# Side-chain changes in a minibinder against a Bosea carrier domain-containing protein

The target, a carrier domain-containing protein from Bosea: MKPEHDDKIGSGDLDPAGAELVSRLLEIIAAEGLVKPELLEPHATVDDIGFTIDDLTLIGNAIEREYDCDMMPDEAMQRCKTVRELVELMGRRIQRAASGEGR

The starting binder, 92 residues long: SGEVRETVAIALMHLLRYLGRFPALRSFYERAERMAERLEGGGDAEEILSELIDTARELYEEVKDDPVYSDVAKLVTRAILLLEDMREELAQ

Co-folded model of the target and the binder:
Amino acid sequence: MKPEHDDKIGSGDLDPAGAELVSRLLEIIAAEGLVKPELLEPHATVDDIGFTIDDLTLIGNAIEREYDCDMMPDEAMQRCKTVRELVELMGRRIQRAASGEGR
Amino acid sequence: SGEVRETVAIALMHLLRYLGRFPALRSFYERAERMAERLEGGGDAEEILSELIDTARELYEEVKDDPVYSDVAKLVTRAILLLEDMREELAQ
Repeated sequence: MKPEHDDKIGSGDLDPAGAELVSRLLEIIAAEGLVKPELLEPHATVDDIGFTIDDLTLIGNAIEREYDCDMMPDEAMQRCKTVRELVELMGRRIQRAASGEGR
Repeated sequence: SGEVRETVAIALMHLLRYLGRFPALRSFYERAERMAERLEGGGDAEEILSELIDTARELYEEVKDDPVYSDVAKLVTRAILLLEDMREELAQ
């Protein structure tokens, strides 16, 4: 059973805080990744952009500093082929860390 | 020009992080370090932008054919494209 949505980041159920998170993640990726923000389209590929694992590490470090979460590159991050997949993974890790604080 | 200063600072930070891994590229590391010091000291961001582009182009030529430095080459290629576009916008 698959949801019927057209490539929206966050599945369209994001509250305003979730939508703000996605926007901020794209801003960090562009600034830290040294890439023009308009090139970060959801379907743009990591390979076409030219991000290396080291670039992903540096971007992740910037996100860890802002959101206090673990963004160390791993197999899941290396499997991200598009900006959308990268942002979705990052958002999940941030939201998971925030949810864990309530325990 | 605030955007120029911020972008140049980030590019220099990346160069310093990548170049610090490679003693053979120390001369480029020292050049980036001096540019970062000038930028922090209130130096002319557009002048430093042009120097950074020149330095990045020289670095690319040094590393482009050596697989040991392939990640440096990828960073520098992206940085040159961004920084040249920024310089072109300033010249308009």

Binder helices 1 and 4 meet two stretches of the target. One runs from acidic E32 through hydrophobic L34 and V35 to basic K36. The other runs from I49 through the G50–T52 loop into a helix bearing D54, D55 and L58.

All structures and effects on binding here are computed, not measured. Each variant changes the baseline, meaning the best binder so far, and is compared with it.

## A to V at position 11, R to K at position 21

On helix 1, A11 rests against target L34 and R21 forms a salt bridge with target D54. Together, these changes likely leave complex formation about the same, so the baseline stays. Valine still meets L34, and lysine preserves the charge pairing with D54.

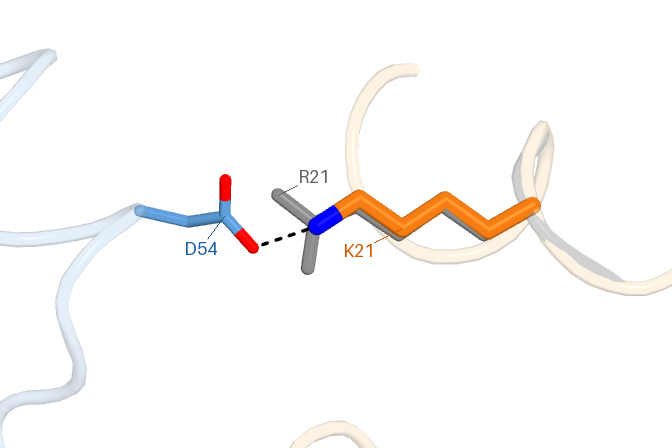
R to K at position 21 near target D54, with the old binder superposed on the new pose (old side chain gray, new orange, target blue). Each close-up shows one of several predicted models, with close polar atoms joined by dashes; the text goes by what most predictions agree on, which may be fewer bonds.

## R to Q at position 78

R78, on helix 4, hydrogen-bonds to the target backbone at G33 and G50, lies against I49 and F51, and pairs with D55. Predicted affinity with glutamine is severely compromised, and the change is dropped. No reliable bound structure emerges; a shorter, neutral side chain presumably cannot span those partners.

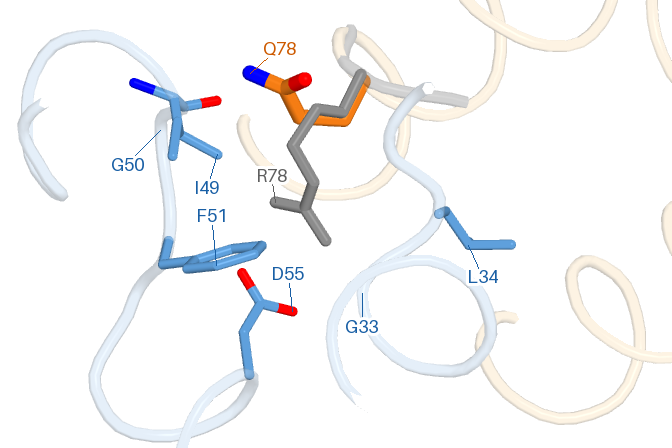
R to Q at position 78, superposed on the earlier pose, near target G33, G50 and D55.

## L to I at position 82

L82, on helix 4, touches target L34 and K36. With isoleucine, predicted binding is enhanced, and this variant becomes the baseline. I82 keeps those contacts and adds V35, suggesting that branching nearer the backbone fits this loop better.

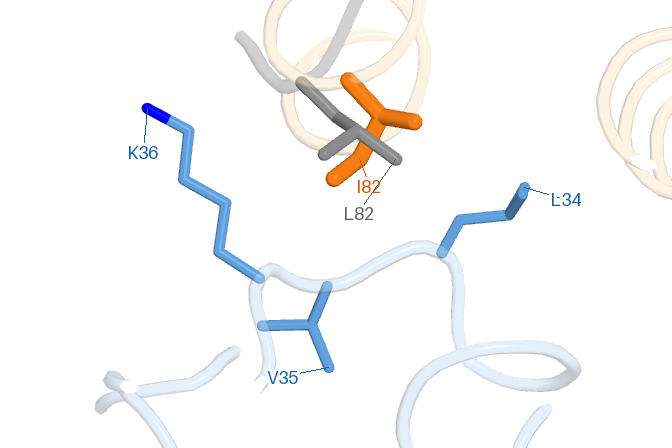
L to I at position 82 beside target L34, V35 and K36.

## D to G at position 71

D71, on helix 4, sits against target T52, near the like-charged D54. Carrying glycine, the binder is expected to interact more weakly than the baseline, which stands. G71 has no persistent contact, and binder R17 loses target L58. Lost packing and glycine's poor helix propensity may outweigh any relief of repulsion.

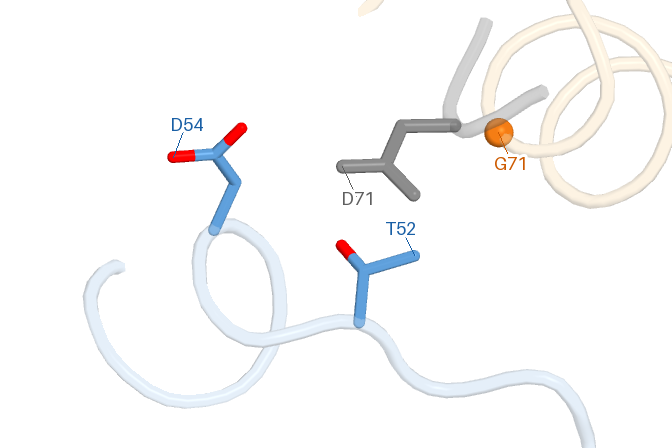
D to G at position 71 beside target T52 and D54.

## A to V at position 11, R to K at position 21, with I82 present

In this baseline, A11 still touches target L34 and R21 pairs with target D54. The two changes have essentially no effect on modelled binding and are not kept. V11 and K21 take over the same contacts, consistent with their similar chemistry.

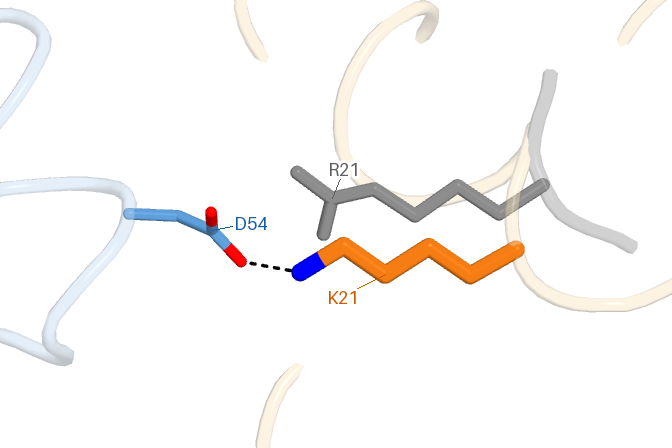
R to K at position 21 beside target D54.

## Y to R at position 18

Y18, on helix 1, hydrogen-bonds to target T52 and D55 and leans on D54. The prediction for arginine is improved binding, and it is carried forward. R18 keeps the T52 bond and forms a salt bridge with D55, so its charge probably suits this acidic patch. Binder D71 also gains a hydrogen bond to T52, though it now lies near the negative D55.

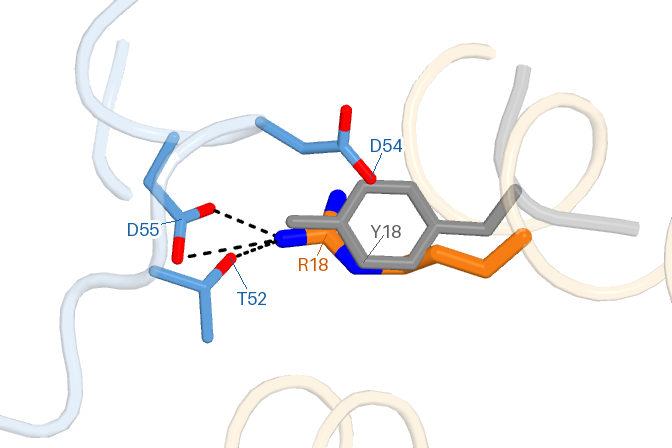
Y to R at position 18 beside target T52, D54 and D55.

## L to D at position 81

L81, on helix 4, only grazes target K36. Aspartate likely leaves complex formation unaffected, so leucine stays. D81 does contact K36 and form a salt bridge, but the cost of desolvating the charges may cancel the gain.

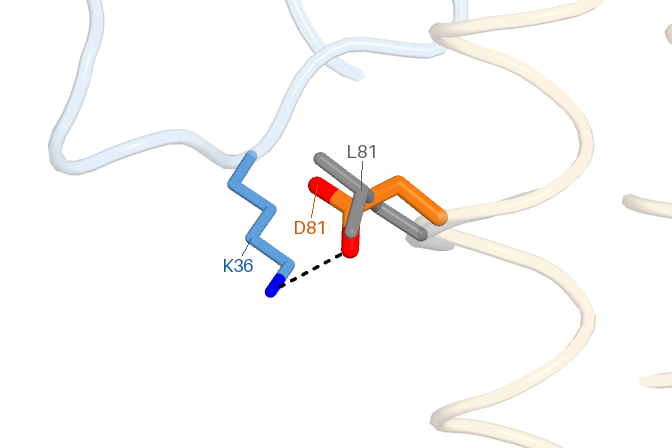
L to D at position 81 beside target K36.

## R to H at position 78

R78 links the target's G33 and G50 backbone with I49, F51 and D55. With histidine, computed affinity falls sharply, and arginine is retained. H78 instead touches V35 and bonds to the I49 backbone. Binder R17 gains contact with target D54, but I10 loses target L34, and R18 and D71 lose their bonds to target T52. Losing arginine's reach and charge appears to disturb both binding helices.

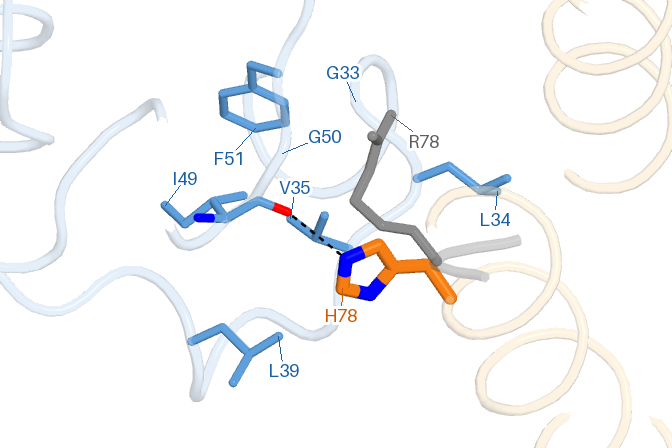
R to H at position 78 among target G33, V35, I49 and G50.

## I to R at position 10, A to K at position 11

Both helix 1 residues lie against target L34, and I10 also meets E32. After these changes, predicted binding is greatly reduced, and neither is kept. The binder cannot be placed with confidence. Long, charged side chains probably suit L34 poorly, although the two effects cannot be separated.

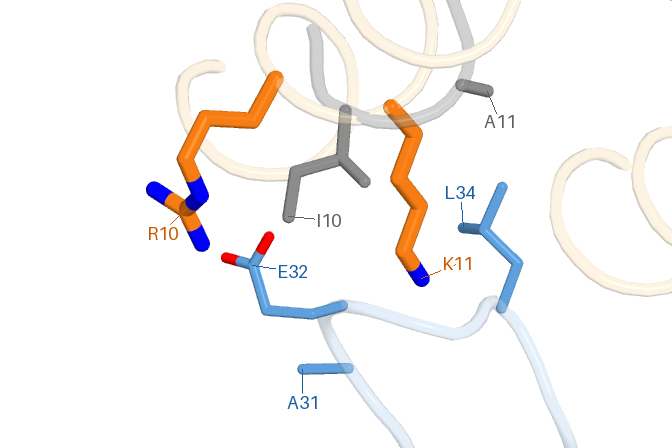
I to R at position 10 and A to K at position 11, superposed on the earlier pose, near target A31, E32 and L34.

## E to R at position 6

E6, on helix 1, makes no lasting contact with the target. With arginine, the modelled interaction is stronger than the baseline's, and the change is adopted. R6 has no stable partner in this variant either, so contacts do not explain the gain. Longer-range attraction to the acidic target is one possibility.

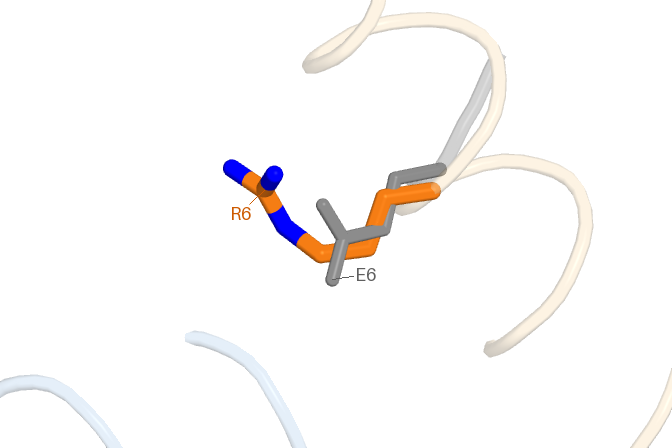
E to R at position 6, with no target residue close enough to draw.

## D to Q at position 85

D85, on helix 4, forms a salt bridge with target K36. Introducing glutamine badly impairs predicted binding, so aspartate stays. Q85 only brushes K36, which suggests that the negative charge is what counts here.

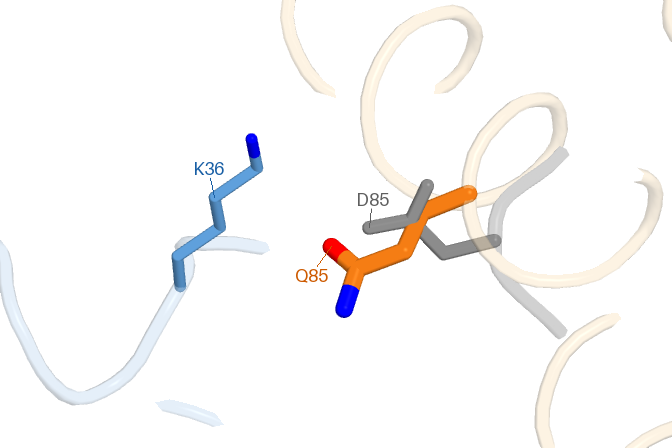
D to Q at position 85 beside target K36.

## K to Q at position 74

K74, on helix 4, lies just within reach of target G50 and T52. The computed result for glutamine is much poorer binding, and it is set aside. Q74 settles against G50, but binder D71 loses its packing with target T52, as does R78 with target F51. Lysine may help position these neighbours while supplying favorable charge.

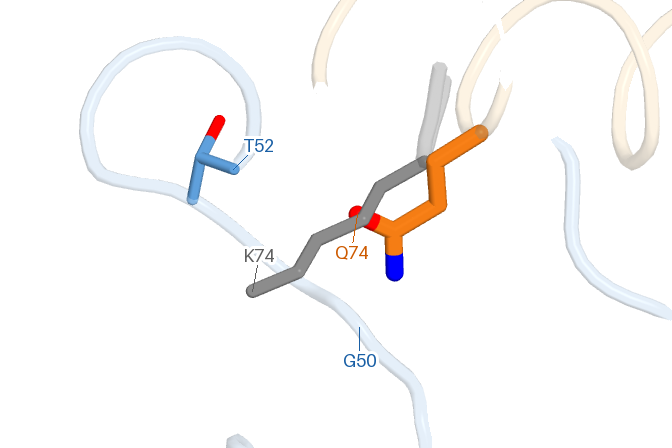
K to Q at position 74 beside target G50 and T52.

## I to N at position 10

I10 nestles against target E32 and L34. Asparagine is predicted to disfavor complex formation strongly, leaving the baseline in place. N10 trades that packing for a hydrogen bond to the target's A31 backbone, apparently a poor return for uncovering a hydrophobic surface.

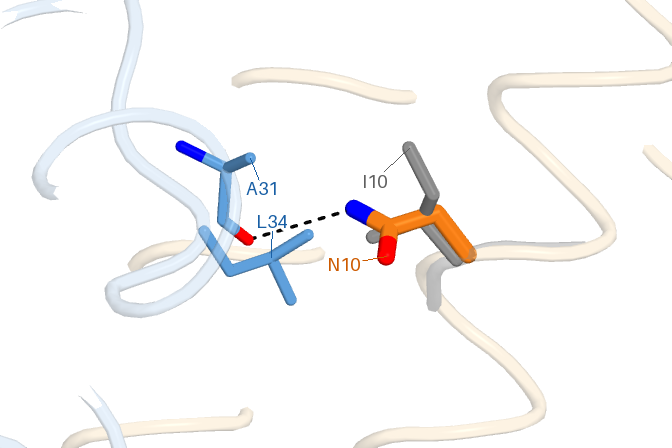
I to N at position 10 near target A31 and L34, with the old binder superposed on the new pose.

## R to N at position 18

R18 bonds to target T52, rests on D54 and pairs with D55. Expected affinity with asparagine is compromised, so the change is not kept. N18 makes only glancing contact with D54 and is probably too short to reach T52.

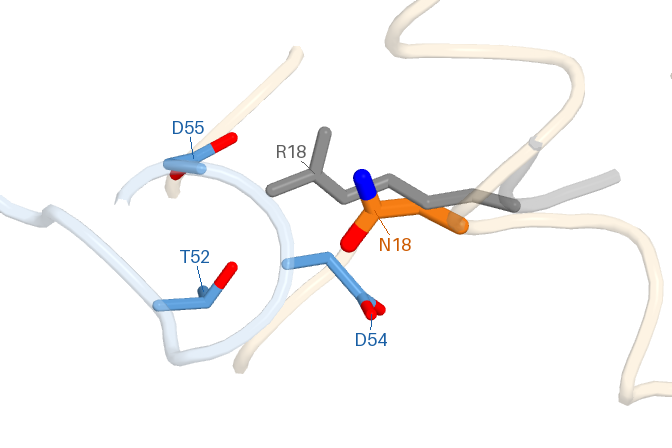
R to N at position 18 beside target T52, D54 and D55.

## R to H at position 18, A to V at position 73

R18 engages target T52, D54 and D55, whereas A73, on helix 4, has no regular target partner. Following both changes, modelled binding is enhanced, and both enter the baseline. H18 gives up the D55 salt bridge but hydrogen-bonds to T52 and fits against T52 and D54. V73 makes no lasting contact, while binder K74 closes on target T52. Snugger packing around T52 may be responsible, but neither change can be credited alone.

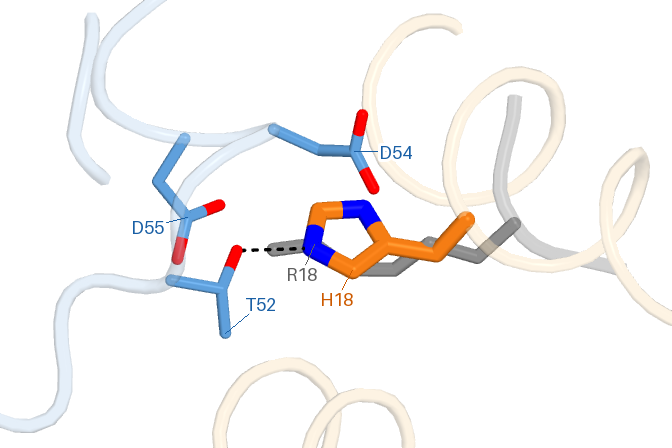
R to H at position 18 beside target T52, D54 and D55.

## A to V at position 11

A11 touches target L34, and this time it changes alone. The predicted interaction is weaker than the baseline's, so alanine remains. V11 still meets L34 and binder H18 gains a bond to target D55. However, binder K74 leaves target T52, and D71 is no longer near target D54. The extra bulk may shift the binder; valine's earlier neutral outcomes came with K21 and different baselines.

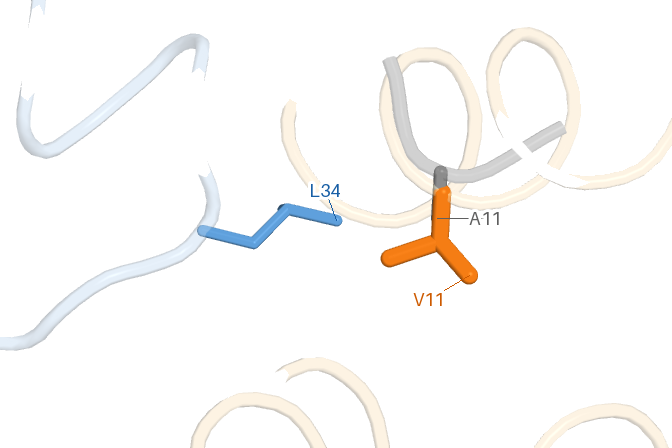
A to V at position 11 beside target L34.

## L to I at position 75, R to L at position 78

On helix 4, L75 skims target L34 and D55, while R78 holds G33, I49, G50, F51 and D55. Together, the changes severely impair computed binding and are discarded. No dependable bound arrangement results. Leucine cannot supply arginine's polar bonds, a plausible cause given the other variants at position 78, though I75 may contribute.

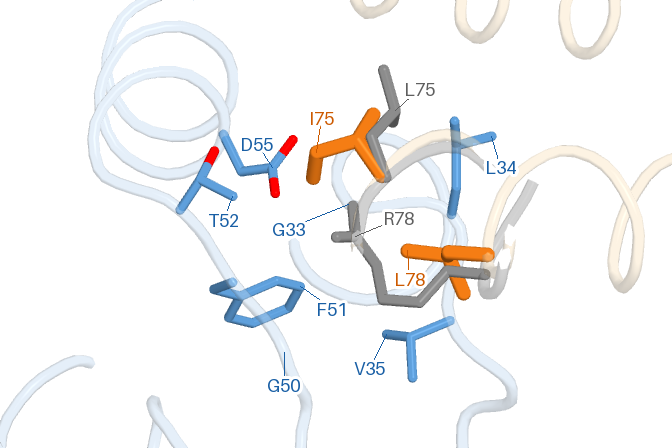
R to L at position 78 and L to I at position 75, superposed on the earlier pose, near target G33, L34, G50 and D55.

## R to M at position 78, I to L at position 82

R78 bridges the target's two loops and D55, and I82 covers target L34, V35 and K36. The prediction is far poorer binding, and the baseline stands. The binder's placement is uncertain. Methionine has length but lacks arginine's charge and hydrogen-bond donors, and leucine undoes an earlier gain, so both may play a part.

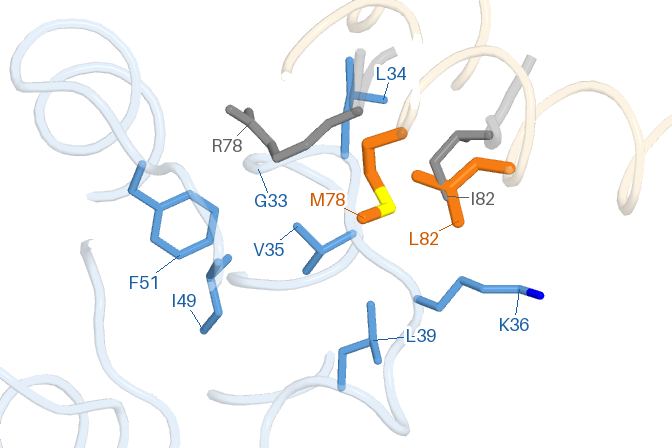
R to M at position 78 and I to L at position 82 near target L34, V35, K36, I49 and F51.

## The resulting design

The best binder overall: SGEVRRTVAIALMHLLRHLGRFPALRSFYERAERMAERLEGGGDAEEILSELIDTARELYEEVKDDPVYSDVVKLVTRAILILEDMREELAQ

It carries E to R at position 6, Y to H at position 18, A to V at position 73 and L to I at position 82. Its predicted binding is far better than the starting binder's, and its interface is modelled with confidence. In this structure, R6 does form a salt bridge with target E32.

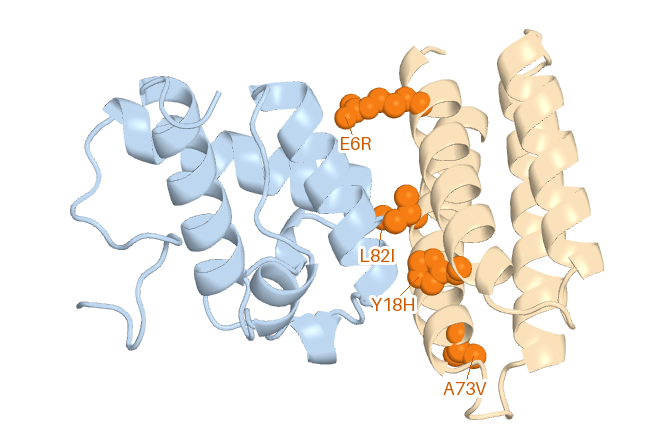
The whole final complex, with the target pale blue, the binder pale orange and side chains that differ from the start as orange spheres.

## What this target wants from a binder

Above all, the predictions favor arginine at position 78, tying the target's G33 and G50 backbone to D55. Every variant replacing it fares far worse. Around target L34, they favor well-fitted nonpolar side chains: isoleucine at positions 10 and 82 and a small alanine at 11. Binder H14 contacts both stretches of the site but is untested.

Charge should generally complement the target, with D85 facing target K36, and basic residues at 6, 17 and 21 facing target E32 and D54. Near target T52, the predictions favor K74, D71 and a hydrogen-bonding residue at 18 long enough to reach it, the best combination being H18 with V73.

They argue against polar or charged residues at 10, glycine at 71, asparagine at 18 and neutral glutamine at 74 or 85. An added contact is not enough in itself: neither the D81 salt bridge nor the N10 hydrogen bond brings better predicted binding.